Shaping a minibinder for a YceI-like protein

The target is a YceI-like domain-containing protein from Lishizhenia. Its binding site is formed mostly by helices and loops and mixes charged side chains with nonpolar ones.

Target sequence: MKKSFLGLIALSAVLFSCSGESKTEGSAEQKEEVKVENCYYSYDATSTEMNWTAYKFIRKAGVSGTFDVINVNGPEKSADLEAMIQKLTFEIPVNSVNSNEASRDHKIDSLFFGVMNNTAQITGRVLALKEDGTADLEVTMNEVTQTVNGKYTLNGETFTFDAEIDVFNWDGQDAINSLNEACKDLHTDVVNGDTESKLWPDVTLSFSTVFKKDCE

Starting minibinder, 93 residues: GFPPYFNNPSFRGYIEFFRRSFQQDGIYRQLQELYIRKKEAEAAGESPDSPQALADRELARRLIEEYRAFAEEDDEDLFAIDDDQEALLRALE

A model of the two together, with the target as the first chain:
Amino acid sequence: MKKSFLGLIALSAVLFSCSGESKTEGSAEQKEEVKVENCYYSYDATSTEMNWTAYKFIRKAGVSGTFDVINVNGPEKSADLEAMIQKLTFEIPVNSVNSNEASRDHKIDSLFFGVMNNTAQITGRVLALKEDGTADLEVTMNEVTQTVNGKYTLNGETFTFDAEIDVFNWDGQDAINSLNEACKDLHTDVVNGDTESKLWPDVTLSFSTVFKKDCE
Amino acid sequence: GFPPYFNNPSFRGYIEFFRRSFQQDGIYRQLQELYIRKKEAEAAGESPDSPQALADRELARRLIEEYRAFAEEDDEDLFAIDDDQEALLRALE
């Protein structure tokens, strides 16, 4: 009874797909999928790239840079990459700001971050990776904590996050005014006919990293 | 691991860096004033070969040389000139 009933069902399926199934000798029987699913992920600081873009002049010209030090903390390893990412915290020493121009970097550190309340570091954490393809990060500077919503991707081990922030949401008007006053001439585009300096509170953020994957 | 200028934690080294930075910025302001004066003279129909225009051109040449010297004299490239700063310098050349 068992052999005849099972055999008839199997033969019917083979007859309808006869062109492609005759050579699938190993793929349908293999238990190797179970072995491949035994993987662990860990953060790799050496693959981390972060860029900020600030804006000067009335025409909103971009100035880009990074931070030389970005400290990320979380689970040492995890089998669930999305869950691991949602447990990450970060600390960014602001004196590691790097715009590829040291005089600008020292002005940013001393005159922008230095006038903020208790901002030797920018701190934060990943709150959520959401089904709509956005992520929520919690970011603290100037003793203000705000949620930053941005677009993320997770493609295999590669995580990306892109967002735009407004420094005024961290009560950053005094920091903007301090830096812009010190750089008034550098922020006035006289070649383009400008008579007023401008430093915008908008900052564009781009972050990427590639997690290590170790499988047994 | 910061630039060697900031690896010197002495108060004197930090003050010297900012003093040189503001000196360079002061030269930049003078160059902007020369550019504005040049554009105002052009709008007023003044001769580009007047004694004042020639004096202004020579002052601009000297200040540009001095401004660029900050980037060239600094072994650590601490005073690099960006594209917008170069645009002003080229507009006066």

All structures and outcomes here are a model's predictions, and none comes from an experiment. Each design is built from, and compared with, the best design so far, initially the starting sequence. Residues belong to the binder unless marked as the target's.

1. Phe17 rests against target Ser103 and His106, Phe18 against target His106 and Lys107, and Leu88 against target Val191. What is the verdict on F17N+F18R+L88Y? Result: Unfavourable, with far weaker predicted binding. No reliable bound arrangement emerges. Making both helix 1 aromatics polar may remove important packing, though no single change can be blamed.

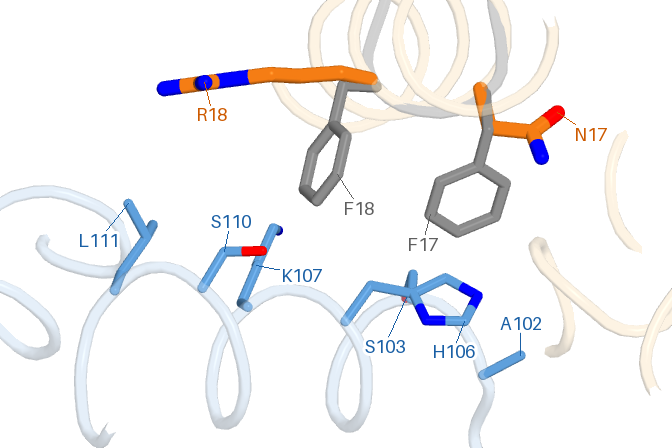
F17N and F18R, overlaid on the earlier pose near target Ser103, His106 and Lys107, with old side chains gray, new ones orange and target residues blue. These views use one predicted model apiece and draw its polar contacts as dashes; the description keeps to bonds found in a majority of the models.

2. Asp25 in helix 1 forms a salt bridge with target Lys107, Gln85 in helix 3 touches target Leu186, and Lys38 has no stable contact. Is D25Q+K38R+Q85E a good or bad idea? Result: Neither, really. Predicted binding holds steady. Gln25 hydrogen-bonds to the target's Ala182 backbone and touches its Leu186, perhaps offsetting the lost bridge. Glu85 keeps its packing but lies near the like-charged target Glu101.

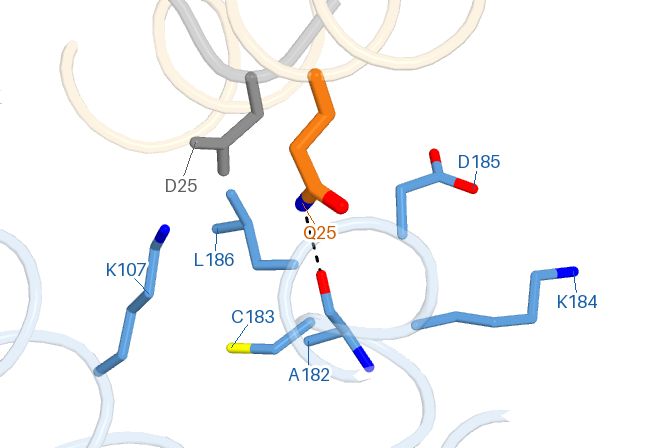
D25Q with target Lys107, Ala182 and Leu186.

3. Tyr28 in helix 1 lies against target Asp185 and Leu186, Gln85 also meets that leucine, and loop residue Asp49 has no lasting contact. What is the expected effect of Y28L+D49A+Q85E? Result: It is expected to diminish binding greatly. The binder cannot be placed with confidence. Since Q85E is tolerated in design 2, losing the broad tyrosine ring is the likeliest cause.

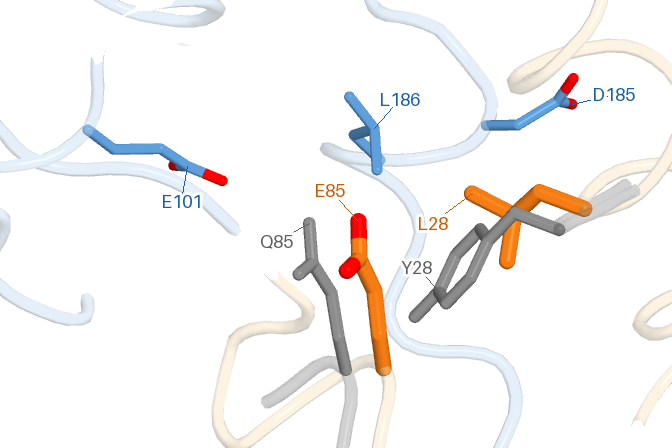
Y28L and Q85E with target Glu101, Asp185 and Leu186.

4. Neither Arg68 in helix 2 nor Asp77 in a loop consistently touches the target. Is binding enhanced by R68K+D77E? Result: No, it is predicted to be essentially unaltered. Glu77 gains a backbone hydrogen bond with target Ala102, while Lys68 stays unengaged. Both changes preserve charge, which may be why they matter little.

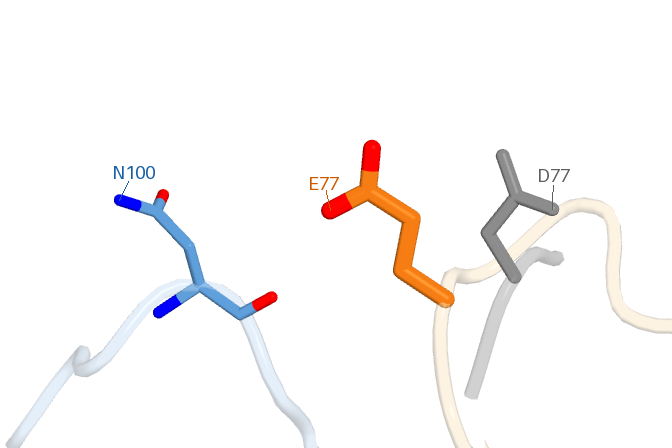
D77E beside target Asn100.

5. Tyr35 in helix 1 covers target Val190 and Val191, and Gln85 meets target Leu186. Is Y35I+Q85R neutral for binding? Result: No, it is predicted to be detrimental. Ile35 reaches only target Val190. Arg85 trades its packing for a salt bridge with target Glu101, close to the positive target Arg104. Reduced nonpolar contact probably outweighs the gains, which include a hydrogen bond from Lys39 to the target's Val191 backbone.

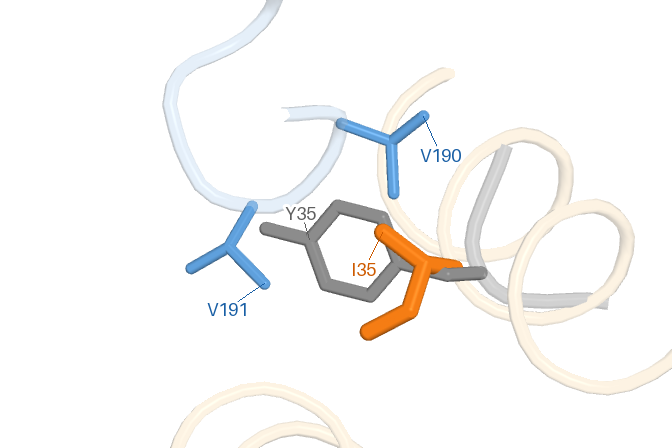
Y35I with target Val190 and Val191.

6. Phe17 touches target Ser103 and His106. Gln32 in helix 1 hydrogen-bonds to the target backbone at Asp185 and Thr188. What is the verdict on F17I+Q32R? Result: Unfavourable, with much weaker computed binding. The binder shifts, and Ile17 retains only target His106. Arg32 pairs with target Asp185 but loses the backbone bonds, suggesting that charge is a poor substitute for a well-placed amide.

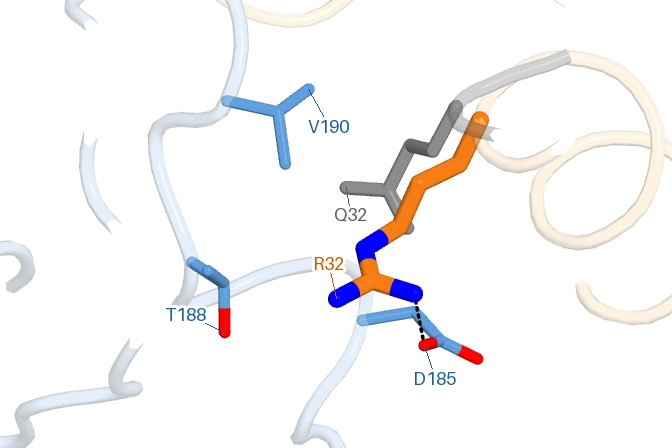
Q32R with target Asp185, Thr188 and Val190.

7. Loop residue Leu78 touches target Ala102 and shares a backbone hydrogen bond with target Ser103. Ser10 and Gln24 have no stable partners. Is S10G+Q24R+L78Y a good or bad idea? Result: A good idea, as predicted affinity rises. Tyr78 keeps those contacts and adds packing and hydrogen bonding with target His106, while Arg24 pairs with target Glu101. The larger, hydroxyl-bearing ring plausibly helps, though its effect is not isolated. All three changes are carried forward.

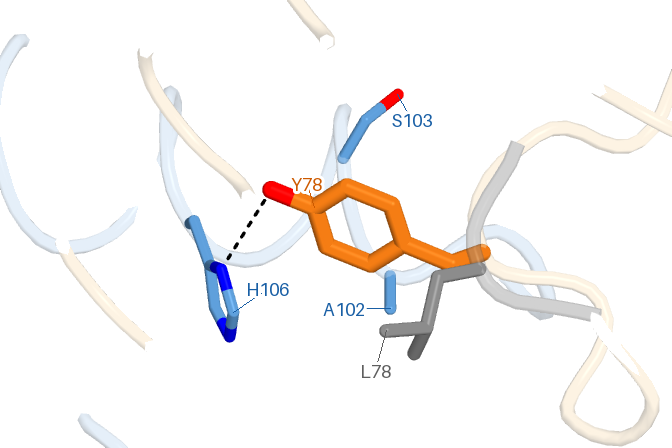
L78Y with target Ala102, Ser103 and His106.

8. Arg29 in helix 1 lies against target Asp185 in a salt bridge, and loop residue Ala80 grazes target Asn100 and Glu101. What effect is expected from R29K+A80Q? Result: Essentially no effect on binding is expected. Lys29 keeps the packing without the bridge, and Gln80 gains packing and a backbone hydrogen bond with target Glu101. Gains and losses may cancel, and neither change is kept.

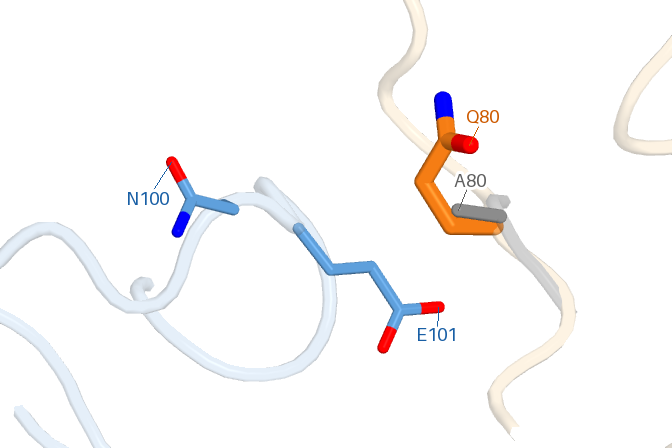
A80Q with target Asn100 and Glu101.

9. In helix 1, Ser21 hydrogen-bonds to target Lys107 and Arg24 pairs with target Glu101. Does S21H+R24M enhance binding? Result: No, modelled binding is diminished. Neither replacement holds a target contact, and Phe18 comes away from target His106. The lost polar interactions may explain this, or histidine may fit poorly in serine's small space.

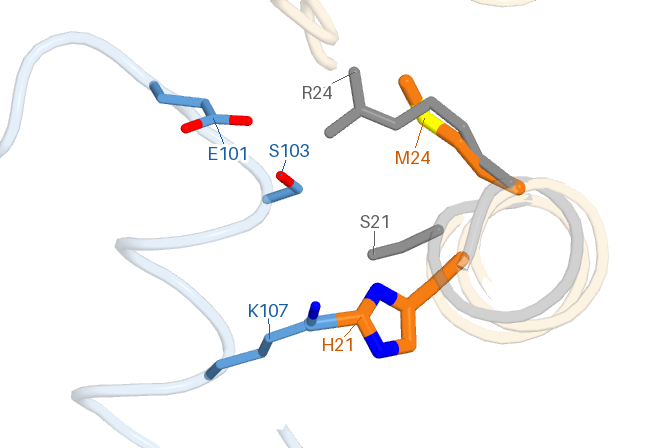
S21H and R24M with target Glu101, Ser103 and Lys107.

10. Loop residue Tyr14 touches target His106 and hydrogen-bonds to target Ser110. Ile36 skims target Val190, and Ala71 has no stable contact. Is Y14N+I36V+A71P neutral? Result: No, it is predicted to benefit binding. Asn14 and Pro71 are unengaged, but Val36 settles against target Val190, Tyr5 reaches target Ala182, and Arg12 bonds with target Asp109. The Arg24 salt bridge disappears. A rearranged N-terminal loop may account for the gain. All three changes join the best design so far.

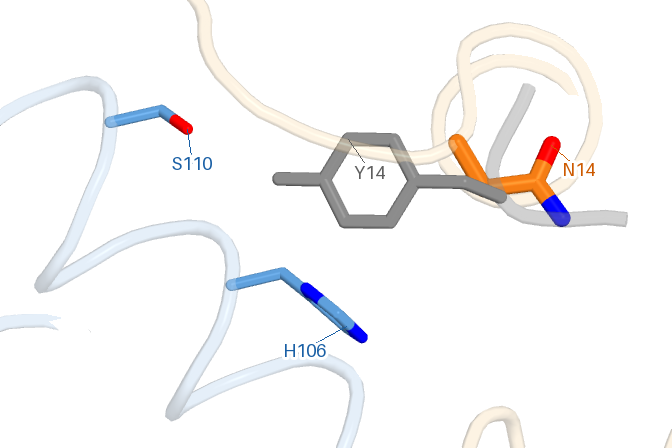
Y14N with target His106 and Ser110.

11. Loop residues Gly10 and Gly13 brush the target around its Ser110, while Tyr35 spans target Val190 and Val191. What is the verdict on G10A+G13H+Y35M? Result: Unfavourable, with far weaker predicted binding. Ala10 touches target Ser110, His13 finds no partner, and Met35 keeps only target Val191. Arg12 also releases target Asp109. Both poorer valine coverage and the loss of flexible glycines could contribute.

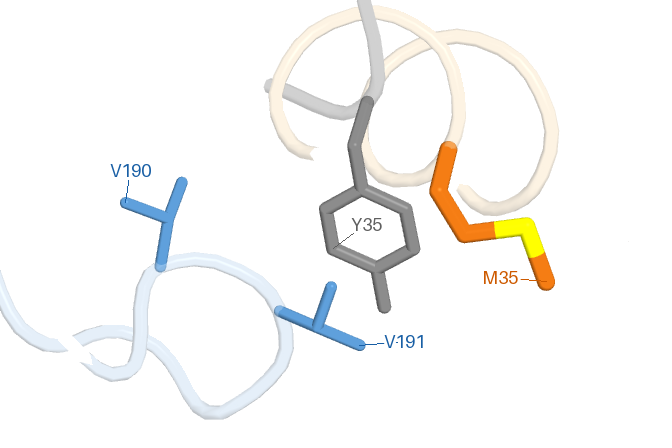
Y35M with target Val190 and Val191.

12. Gly10 grazes target Ser110, Gly114 and Val115. Val36 meets target Val190, and loop residue Phe79 meets target Ser103. Is G10H+V36W+F79R a good or bad idea? Result: A bad idea, as predicted binding drops. Trp36 extends to target Gly193 and Thr195, but His10 and Arg79 make only glancing contact, and Tyr78 loses its packing with target Ala102. Disturbing that loop may cost more than tryptophan adds.

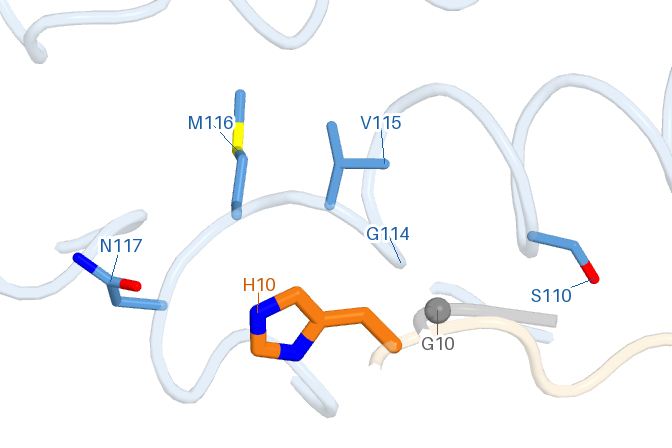
G10H with target Ser110, Gly114 and Val115.

13. Arg12 bonds with target Asp109 and Ser110, Asp25 pairs with target Lys107, and Ala80 now contacts target Glu101. What is the expected effect of R12F+D25E+A80E? Result: It is expected to diminish binding. Phe12 has no stable contact, Glu80 loses a backbone hydrogen bond, and Phe18 and Phe22 lose packing. Glu25 keeps its bridge and adds target Leu186. The lost packing and an acid placed beside target Glu101 are plausible causes.

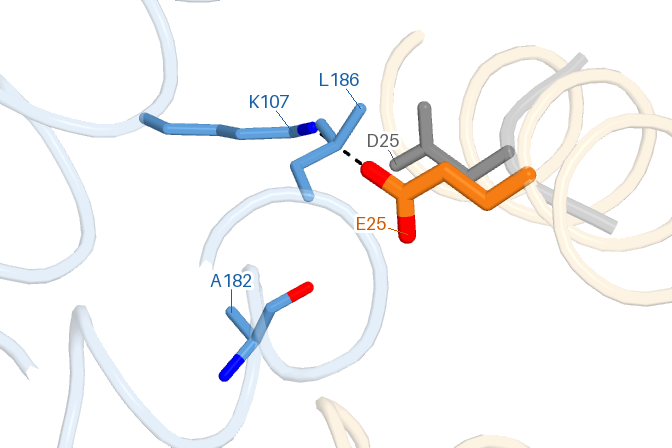
D25E with target Lys107, Ala182 and Leu186.

14. Phe22 in helix 1 rests on target Lys107 and Ala182, Arg29 pairs with target Asp185, and Leu88 in helix 3 touches target Val191. Is binding enhanced by F22I+R29K+L88R? Result: No, it is predicted to be greatly diminished. Lys29 keeps the bridge, but Ile22 hardly reaches the target and Arg88 sits near the positive target Arg59. Because R29K is tolerated in design 8, lost packing and charge repulsion from the other changes seem likelier causes.

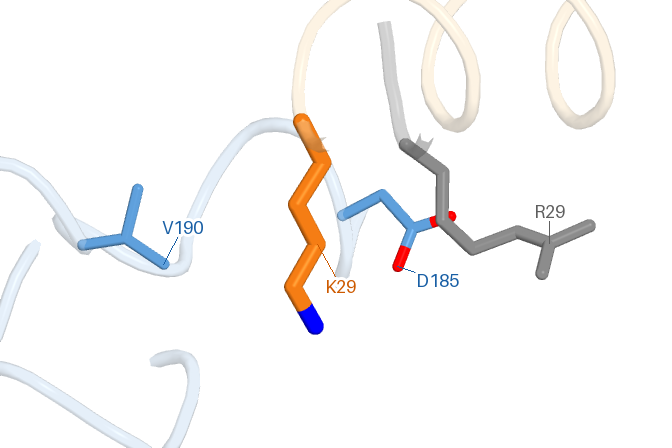
R29K with target Asp185 and Val190.

15. Gln32 bonds to the target backbone at Asp185 and Thr188, and loop residue Asp82 bridges target Lys56 and Arg104. Is Q32Y+D82E neutral? Result: No, it is detrimental to computed binding. Glu82 keeps its bridges, although Asp84 loses its pairing with target Arg59. Tyr32 packs in place without the backbone hydrogen bonds, again suggesting that the amide matters.

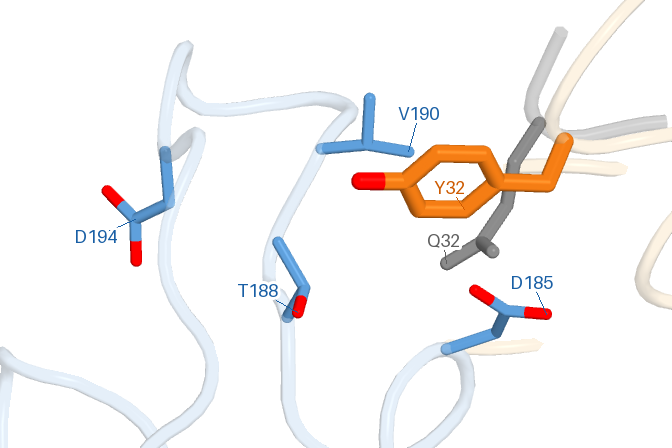
Q32Y with target Asp185, Thr188 and Val190.

16. Gly10 only skims the target, whereas Gln32 hydrogen-bonds to its backbone. What is the verdict on G10R+Q32R? Result: Unfavourable, with weaker predicted binding. Arg10 finds no steady partner, and Arg12 lets go of target Asp109. As in design 6, Arg32 exchanges backbone bonds for a salt bridge with target Asp185, apparently a poor trade, though either change could contribute.

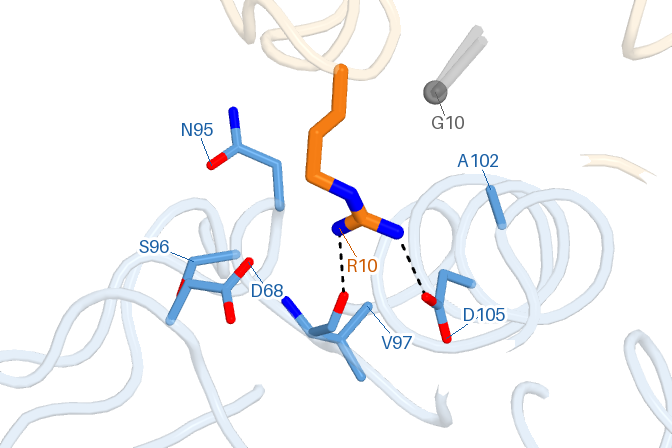
G10R, with the old binder overlaid on the new pose and target Asn95, Ser96, Val97 and Asp105 shown.

17. Gly13 grazes target Ser110, Phe17 lies on target Ala102, Ser103 and His106, and Tyr35 covers target Val190 and Val191. Is G13A+F17N+Y35T a good or bad idea? Result: A bad idea, as modelled binding drops sharply. The binder shifts, and none of the new residues holds a contact. Threonine is probably too short to cover the valines, but the changes at 13 and 17 may share responsibility.

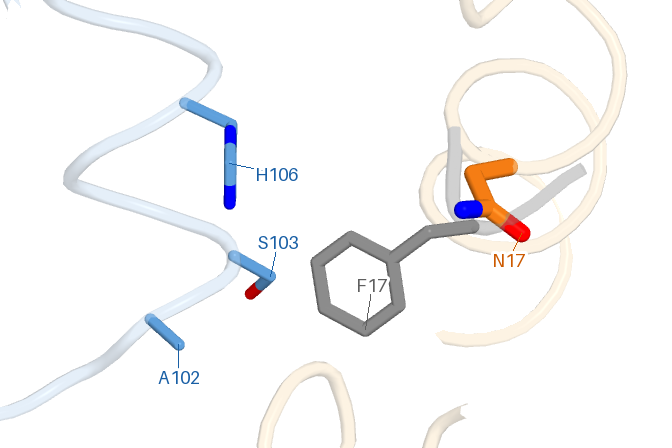
F17N with target Ala102, Ser103 and His106.

18. Loop residue Phe11 touches target Ser110, and Phe17 meets target Ala102, Ser103 and His106. What effect is expected from F11M+F17L? Result: It is expected to enhance binding. The binder shifts, bringing Met11 onto target His106, Tyr28 onto target Asp185 and Tyr78 into fuller contact with target Ser103. Leu17 has no stable contact, and both Tyr5 and Arg12 lose interactions. Better overall seating is possible, but the contacts do not clearly explain the gain. Both changes are kept.

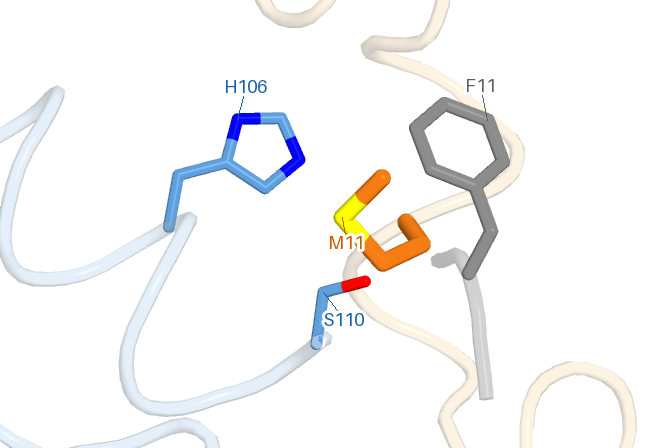
F11M near target His106 and Ser110, with the old binder overlaid on the new pose.

The best design overall is design 18, carrying S10G+F11M+Y14N+F17L+Q24R+I36V+A71P+L78Y. It is predicted to bind far better than the starting design, and its interface is modelled with confidence.

Final sequence: GFPPYFNNPGMRGNIELFRRSFQRDGIYRQLQELYVRKKEAEAAGESPDSPQALADRELARRLIEEYRAFPEEDDEDYFAIDDDQEALLRALE

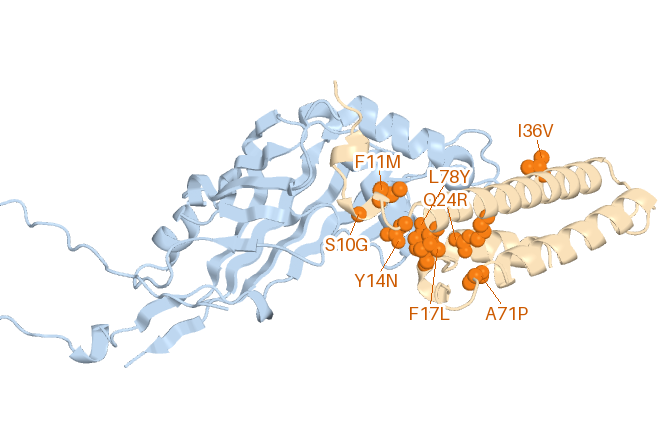
The whole final complex, with the target pale blue, the binder pale orange and side chains that differ from the start as orange spheres.

Along the target's stretch from Asp185 to Val191, the predictions favour broad aromatic side chains at binder positions 28 and 35, glutamine at 32 for backbone hydrogen bonds, and nonpolar leucine at 88. Against the target helix bearing His106 and Lys107, they favour phenylalanines at 18 and 22 and a tyrosine at 78 that both packs and hydrogen-bonds. Met11 and Leu17 are favoured as a pair, so a ring at 17 is not essential.

Complementary charges surround this packing. Asp82 pairs with target Lys56 and Arg104, and Asp84 with target Lys56 and Arg59, though neither charge is ever removed to test it. The bridges from Asp25 to target Lys107 and from Arg29 to target Asp185 appear replaceable.

The predictions disfavour smaller side chains at 22, 28 or 35, arginine or tyrosine at 32, asparagine at 17, and a positive charge at 88 beside target Arg59. Designs that replace Gly10 or Gly13 also fare worse. Because every design combines changes, each of these preferences remains an inference.